The target is a CENP-V/GFA domain-containing protein from Halieaceae.

Target sequence: MSIRGQCRCGNLQLDWHCVDLSCTPRACQCDYCREHGTTWVSKSATRVEVRVHRPALHNVVRQGSGSADFHECAHCGQVLLVTATIDGVVYGALNAALLDNPAAPPARALDYAGQDAADKLARWQQNWCYPVCFAG

Starting nanobody, numbered sequentially along the chain: QVQLVESGGGLVQPGGSLRLSCVDSRSISRYYTRNWYRQAPGKERELVAALVGIDIIYYADSVKGRFTISRDNAKNTVYLQMRDLKPEDTAVYYCNLIIGRFAEDSPWGQGTQVTVSS

Modelled complex:
């Protein structure tokens, strides 16, 4: 069973292999996430397969401390997922607004102000999806 | 304003090798997507390879196993290593860099000619 997601134009698509339809999205308060209105959802040890139909329009930007890759479509401007590679494993969190999951609960705000880089990476390893795989 | 300069093209025999370079004049973020395209006379421009972020790489089926895209961030350069060249690889090769949120704002280089013939 999987939850599907895609950017508005369909260039970036994903299948999230998760049986828990009620995972709570979280609203990050950083400048990037506020600007894009994004909320993130994940579940540890759940696989994500990303398909990119027009690879030339798959862009990655880094924000804040530069620890995470934000995957954007350069055609429609939407961000589908964020990833980080930690000890050779690609972890990710998914843009909840772009997922086909009508059972999703409302987002909750996150406040990790003052958290250092090591604490942030440990939290991602604990909470984010893995592995994330890209195919073009 | 960002300017891209391709180089390394030339005339080569079938089965030969060339290494193309694309230099970004403004040292823009090393995480933006860098593309190689090619255009043969009378044909549409087609994607050859894309390097997305640090290490996500896509190739056209026609060049998989023969071409390798890479970069040197210290020199603001992306490369296309072409091996086992075939006459159908003959084209002008262009690099392209996505520098904004939307691709239509992205610059193109002038291109470098690759000709594969005996």
């Amino acid at each position: 069973m999987s939850i599907r997601g895609q950017c508005r134009c369909g260039n970036l698509q994903l299948d999230w292999h998760c049986v828990d339809l009620s995972c709570t999205p979280r609203a990050c308060q950083c400048d990037y996430c506020r600007e894009h209105g994004t909320t993130w959802v994940s579940k540890s040890a759940t696989r994500v397969e990303v398909r990119v139909h027009r690879p030339a329009l798959h862009n990655v930007v880094r924000q804040g401390s530069g620890s995470a890759d934000f995957h954007e479509c350069a055609h429609c401007g939407q961000v589908l997922l964020v990833t980080a590679t930690i000890d050779g494993v690609v972890y990710g969190a998914l843009n909840a607004a772009l997922l086909d999951n009508p059972a999703a609960p409302p987002a909750r705000a996150l406040d990790y102000a003052g958290q250092d880089a090591a604490d942030k990476l440990a939290r991602w390893q604990q909470n984010w999806c893995y592995p994330v795989c890209f195919a073009g | 304003q960002v300017q891209l300069v391709e180089s390394g093209g030339g005339l080569v025999q079938p089965g030969g090798s060339l290494r193309l370079s694309c230099v970004d004049s403004r040292s823009i973020s090393r995480y933006y997507t860098r593309n190689w395209y090619r255009q043969a006379p009378g044909k549409e421009r087609e994607l050859v390879a894309a390097l997305v972020g640090i290490d996500i790489i896509y190739y056209a089926d026609s060049v998989k196993g023969r071409f390798t895209i890479s970069r040197d961030n210290a020199k603001n350069t992306v490369y296309l290593q072409m091996r086992d060249l075939k006459p159908e690889d003959t084209a002008v090769y262009y690099c392209n860099l996505i520098i904004g949120r939307f691709a239509e704002d992205s610059p193109w280089g002038q291109g470098t000619q690759v000709t594969v013939s005996s």

All structures and binding outcomes here are computed, and none has been checked by experiment.

The first variant was Y58K, in CDR2. The nanobody's Y58 lay against the target's V52, P55 and G136 and hydrogen-bonded to its H58. In the prediction, this substitution seemed highly unfavorable to binding. No reliable pose emerged, but a flexible, charged lysine is probably a poor substitute for a broad ring with a polar tip.

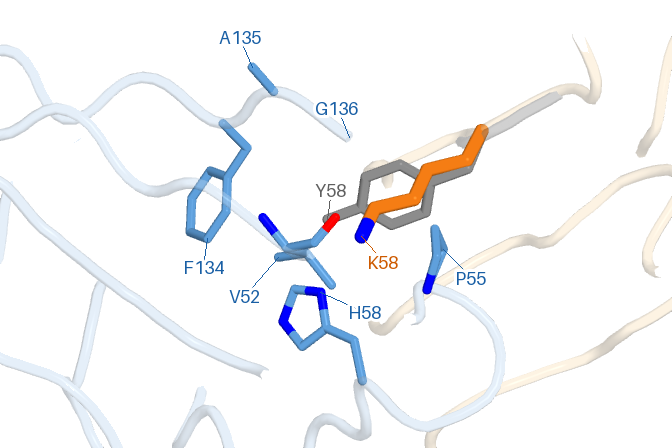
Y58K laid onto the earlier pose near target V52, P55 and H58, with the old side chain gray, the new one orange and target residues blue. These views use one predicted model apiece and draw its polar contacts as dashes; the discussion ignores those that don't recur across predictions.

V52Y changed a CDR2 valine that nestled against the target's H58, N59 and V60. The predicted interface was far worse than that of the starting design. The model could not place this variant with confidence, and I suspect tyrosine was too bulky for the space.

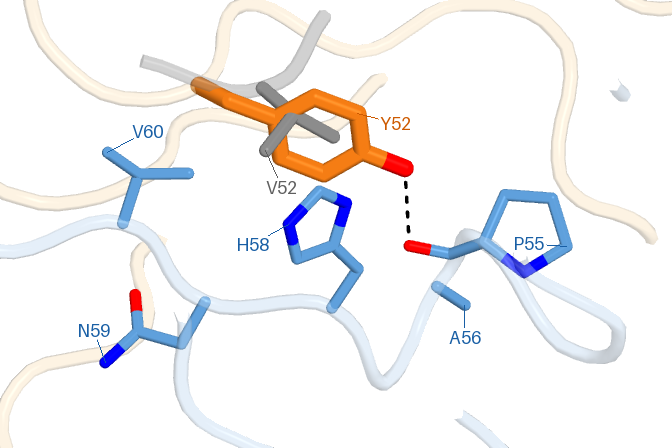
V52Y beside target H58, N59 and V60.

F102M replaced the CDR3 ring resting on the target's H75, C76 and G77. With it, the nanobody was predicted to bind less avidly. Methionine only grazed target A74, which suggests that this loop is better covered by a flat ring than by a flexible chain.

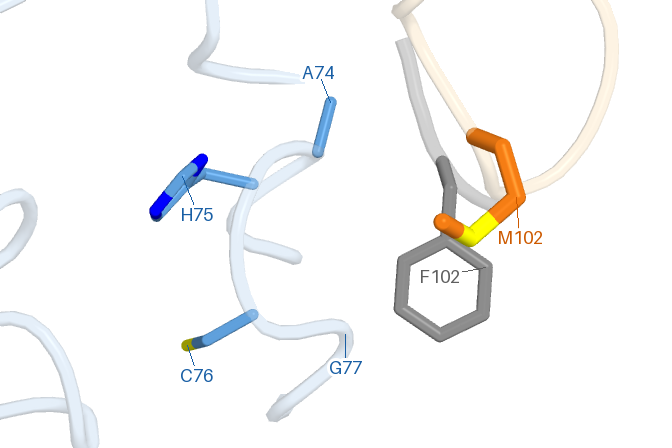
F102M beside the target loop from A74 to G77.

T33N altered a CDR1 threonine that hydrogen-bonded to the backbone of target H58 and, through both side chain and backbone, to N59. Introducing it was predicted to improve binding, and it became the best design so far. Asparagine kept the H58 bond but only packed against N59. The nanobody's Y32 gained packing and a backbone-to-backbone hydrogen bond with target V60, while its A103 lost packing on target A74. The benefit may therefore have come from CDR1 settling better along the target strand.

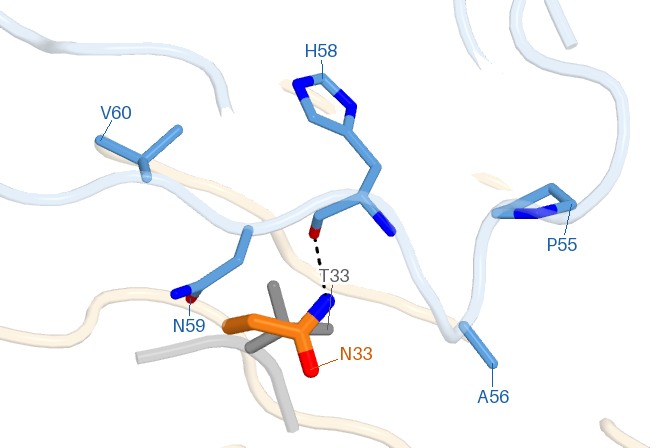
T33N among target H58, N59 and V60.

E104P, built on the T33N design, removed a CDR3 glutamate that just brushed target A74. This variant was the weaker predicted binder. Proline made no lasting contact, and in CDR1, R30 lost its packing on target V61 and Y32 its hold on target V60. Proline's rigid backbone may have shifted the pose, though the contacts do not show how the effect reached so far.

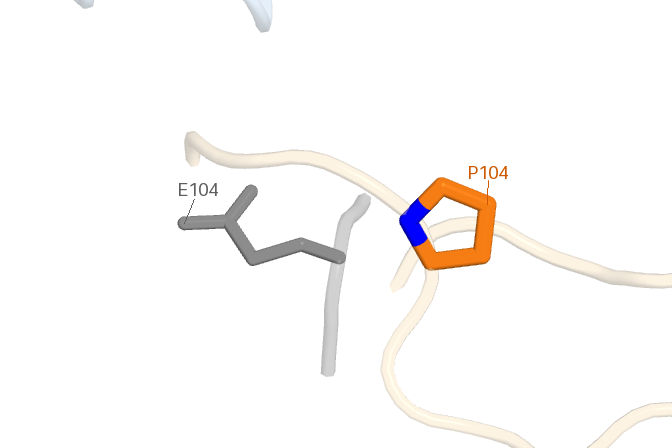
E104P with the earlier nanobody laid onto the new pose and no target residue close enough to draw.

Y31R exchanged a CDR1 tyrosine that now lay against the target's N59 and V61. Following it, predicted binding was sharply reduced. Arginine kept V61 and formed a salt bridge with target E72, and the nanobody's F102 gained a backbone bond to target A74. However, positions 31 and 98 both lost target N59, R30 lost target V61, and R101 lost its bond to target G77. The new charge pair apparently came at the expense of the surrounding fit.

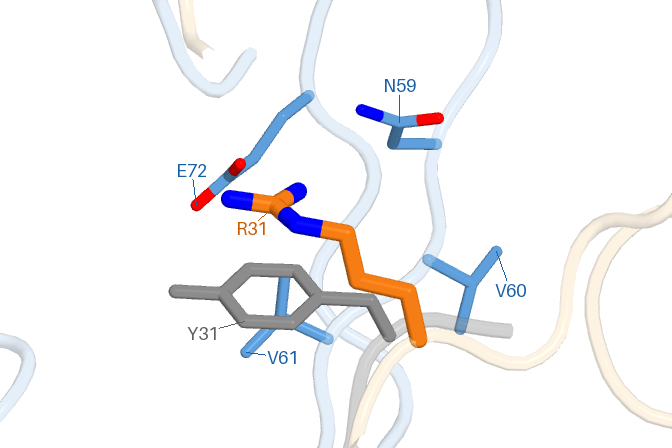
Y31R near target N59, V61 and E72.

Y32V changed the neighboring tyrosine, which packed on the target's V60 and R62 and paired with the V60 backbone. This substitution appeared strongly unfavorable to predicted binding. Valine scarcely reached V60, and the backbone bond went, as did R30's packing on target V61. New CDR3 contacts with target L57 and N59 did not compensate. The ring probably helps hold the two backbones together.

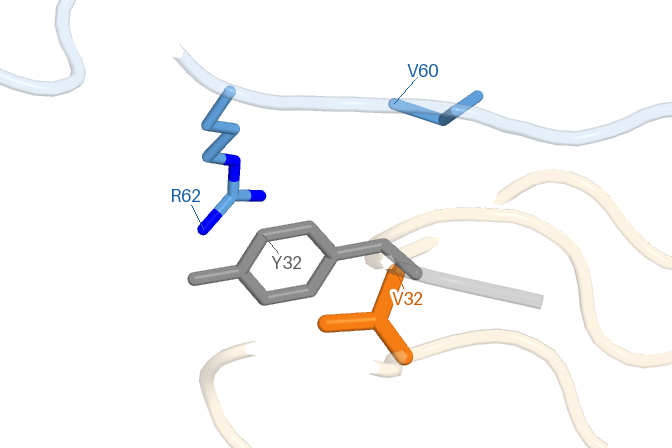
Y32V beside target V60 and R62.

Y58I returned to the tyrosine that covered the target's V52, P55 and G136 and bonded to its H58. The modelled interface was much poorer than that of the best design so far, with no dependable pose. Since lysine had also fared badly, hydrophobicity alone seems insufficient here. The ring, its hydroxyl or both may be needed.

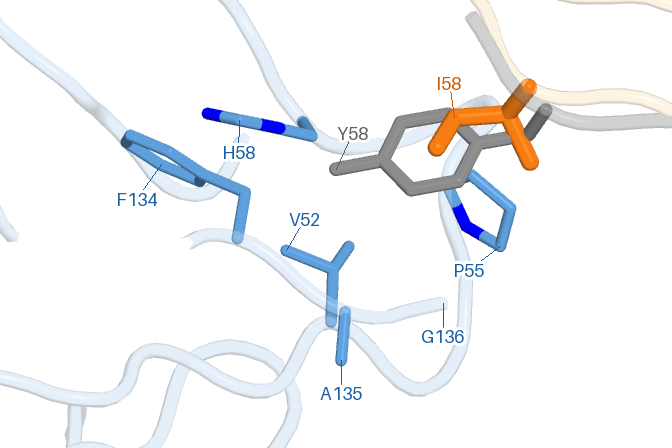
Y58I near target V52, P55, H58 and G136.

N35P replaced a CDR1 asparagine that touched target A56 and hydrogen-bonded to its backbone. The model suggested that this nanobody would bind less avidly. Proline kept no stable contact. The nanobody's N33 traded packing on target N59 for a bond to the P55 backbone, its G100 bonded to N59, and its R30 left target V61. Losing the amide's hydrogen bond is a plausible cause, perhaps along with strain from proline.

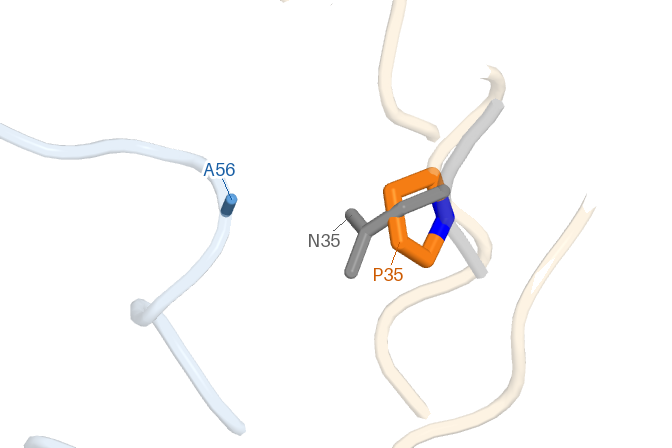
N35P beside target A56.

R101V removed a CDR3 arginine that leaned on target H36 and hydrogen-bonded to both H36 and the G77 backbone. Binding was predicted to weaken greatly. Valine made only glancing contact with the target's C73, A74 and G77, presumably lacking the reach and the hydrogen-bond donors to bridge the helix and loop.

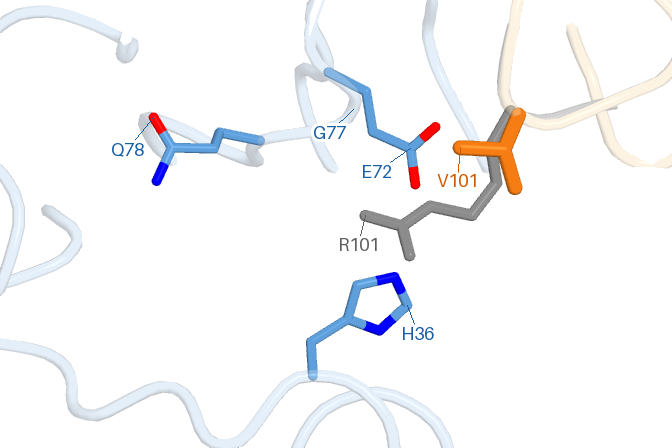
R101V near target H36 and G77.

F102Y added a hydroxyl to the ring lying on the target's H75, C76 and G77. The variant was predicted to be neither clearly stronger nor weaker, and phenylalanine stayed. Tyrosine covered the same residues. Together with the methionine result, this points to the aromatic face as the useful feature.

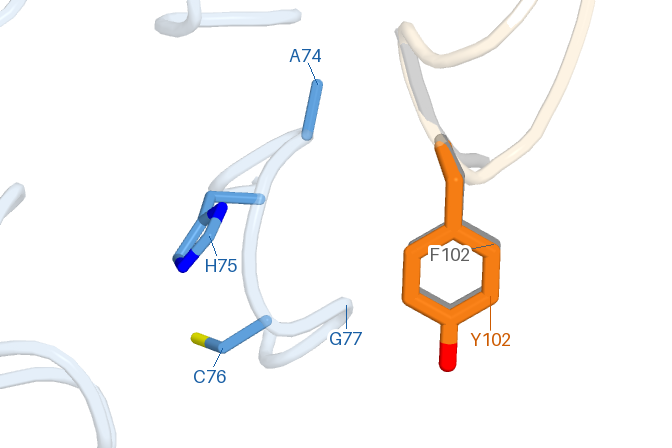
F102Y against target H75, C76 and G77.

Y31T put threonine in place of the tyrosine touching the target's N59 and V61. Predicted binding was essentially unaltered, and tyrosine was retained. Threonine kept only N59, and the nanobody's R101 lost its bond to target G77. So the ring looks dispensable, and the loss of that G77 bond is unlikely to explain Y31R by itself. Arginine's length, its charge or the lost N59 packing are likelier causes.

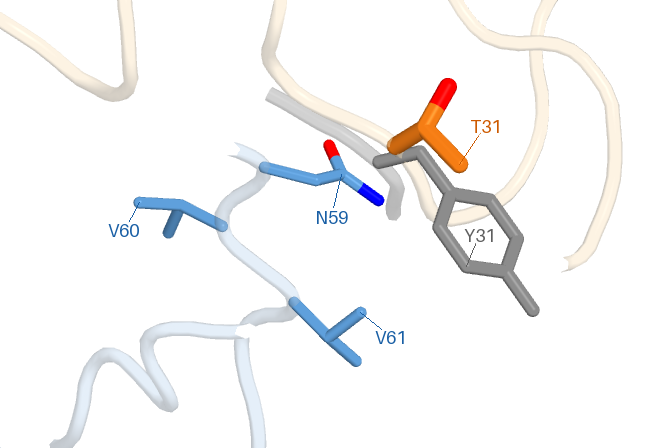
Y31T near target N59, V60 and V61.

I98L reshaped a CDR3 side chain that sat against the target's N59 and A74. It seemed favorable to binding in the prediction, and joined T33N in the best design so far. Leucine kept both contacts and also reached target L57, while the backbone of the nanobody's G100 bonded to N59. Moving the branch one carbon outward probably filled this space better.

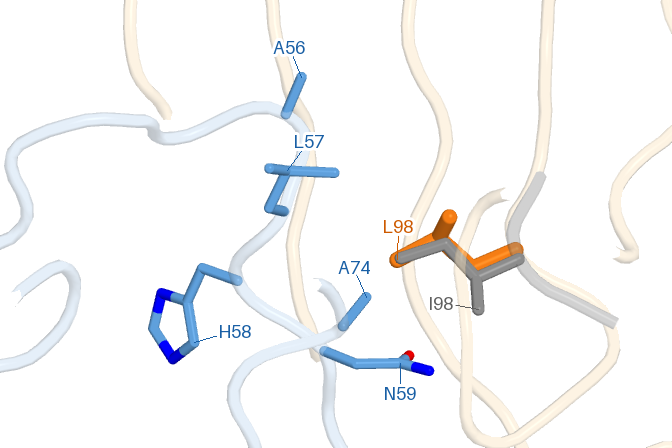
I98L among target L57, N59 and A74.

I54D changed a CDR2 isoleucine that made only slight contact with target R62. The predicted interface was better than that of the best design so far, and this substitution too was carried forward. Aspartate formed a salt bridge with R62, although the nanobody's R30 lost a hydrogen bond to target Q63. A polar partner likely suits the arginine better than a hydrocarbon does.

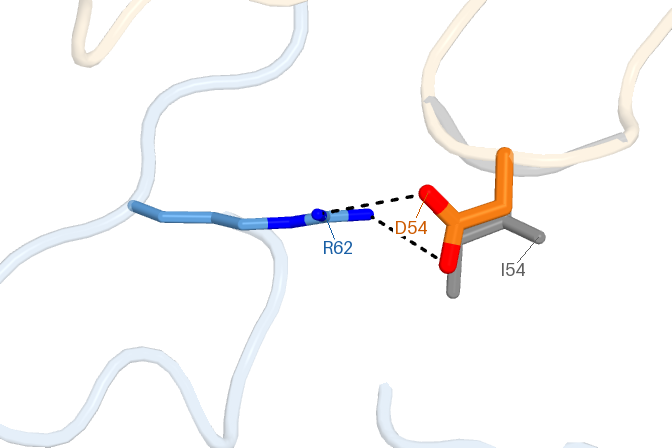
I54D beside target R62.

I56K replaced the CDR2 isoleucine lying against the target's H58 and F134. With lysine, the nanobody was expected to bind less avidly. It kept F134 but lost H58. The nanobody's L47 and Y58 also lost packing on target P55 and V52, respectively, its N33 moved a backbone-directed bond from target A56 to P55, and its A103 regained packing on target A74. A compact hydrophobic group seems to fit these two rings better than a long, charged one.

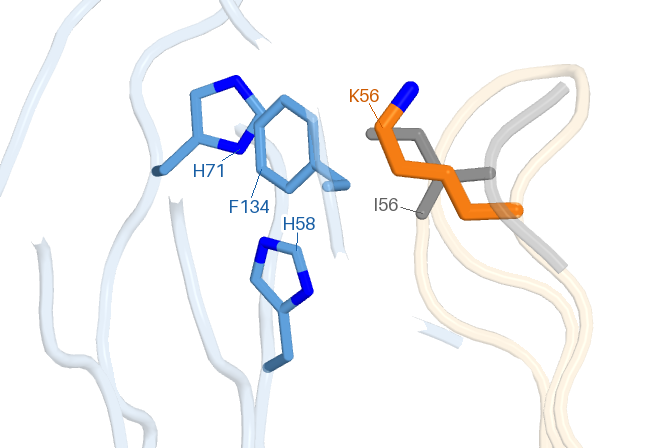
I56K near target H58 and F134.

D54T removed the aspartate that formed the salt bridge with target R62. Binding was predicted to stay about the same, and aspartate was kept. Threonine hydrogen-bonded to R62 instead, so the earlier gain probably reflected polar contact more than negative charge.

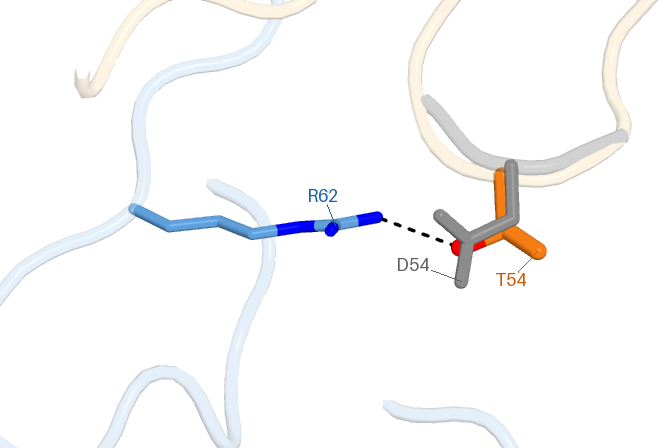
D54T beside target R62.

N35I revisited the asparagine that packed on target A56 and bonded to its backbone. The variant was by far the weaker predicted binder. Isoleucine still touched A56 but could not form the bond. The nanobody's N33 lost its bonds to the target's A56 and H58 backbones while gaining one to N59, and its L47 left target P55. As with proline, removing the amide apparently unsettled a local hydrogen-bond network.

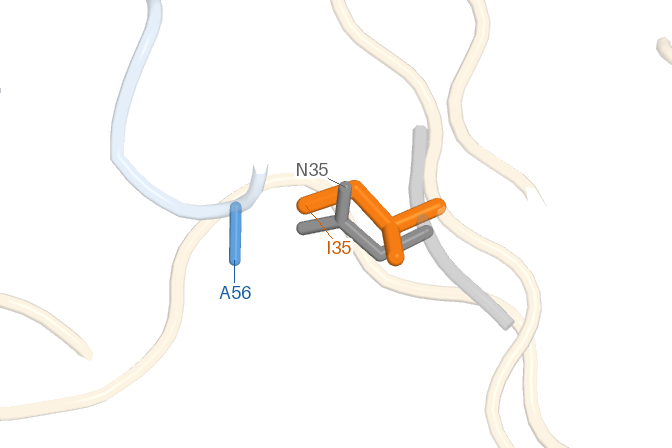
N35I beside target A56.

The best design overall carried T33N, I98L and I54D. It had a confidently modelled interface and far better predicted binding than the starting nanobody.

Final sequence: QVQLVESGGGLVQPGGSLRLSCVDSRSISRYYNRNWYRQAPGKERELVAALVGDDIIYYADSVKGRFTISRDNAKNTVYLQMRDLKPEDTAVYYCNLLIGRFAEDSPWGQGTQVTVSS

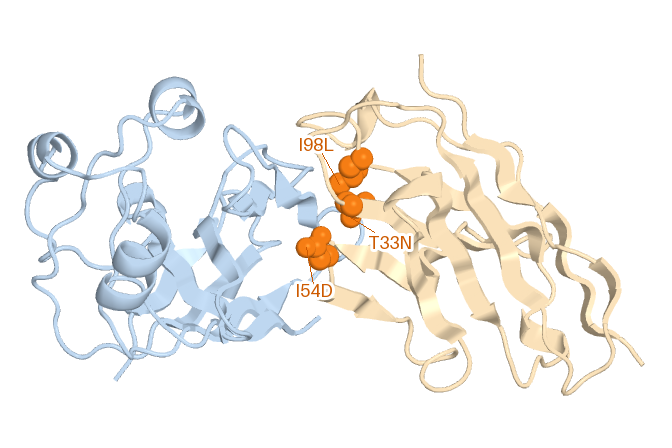
The final complex, with the target pale blue, the nanobody pale orange and the side chains that differ from the start as orange spheres.

The predictions favor a binder that follows the target from P55 to R62 and also covers its A74 to G77 loop. In CDR1, they favor asparagines at 33 and 35 to bond to the target backbone, and tyrosine at 32 against target V60 and R62. In CDR2, they favor a small side chain at 52, aspartate or threonine at 54 facing target R62, a compact hydrophobe at 56, and tyrosine at 58 beside target P55 and H58. In CDR3, they favor leucine at 98 reaching target L57, arginine at 101 near target G77, and an aromatic ring at 102.

Nanobody position 31 tolerated threonine, but arginine there is best avoided despite its salt bridge. The predictions also argue against lysine at 56 or 58, proline at 35 or 104, bulk at 52, and aliphatic replacements for the rings at 32, 58 and 102 or the hydrogen-bonding side chains at 35 and 101.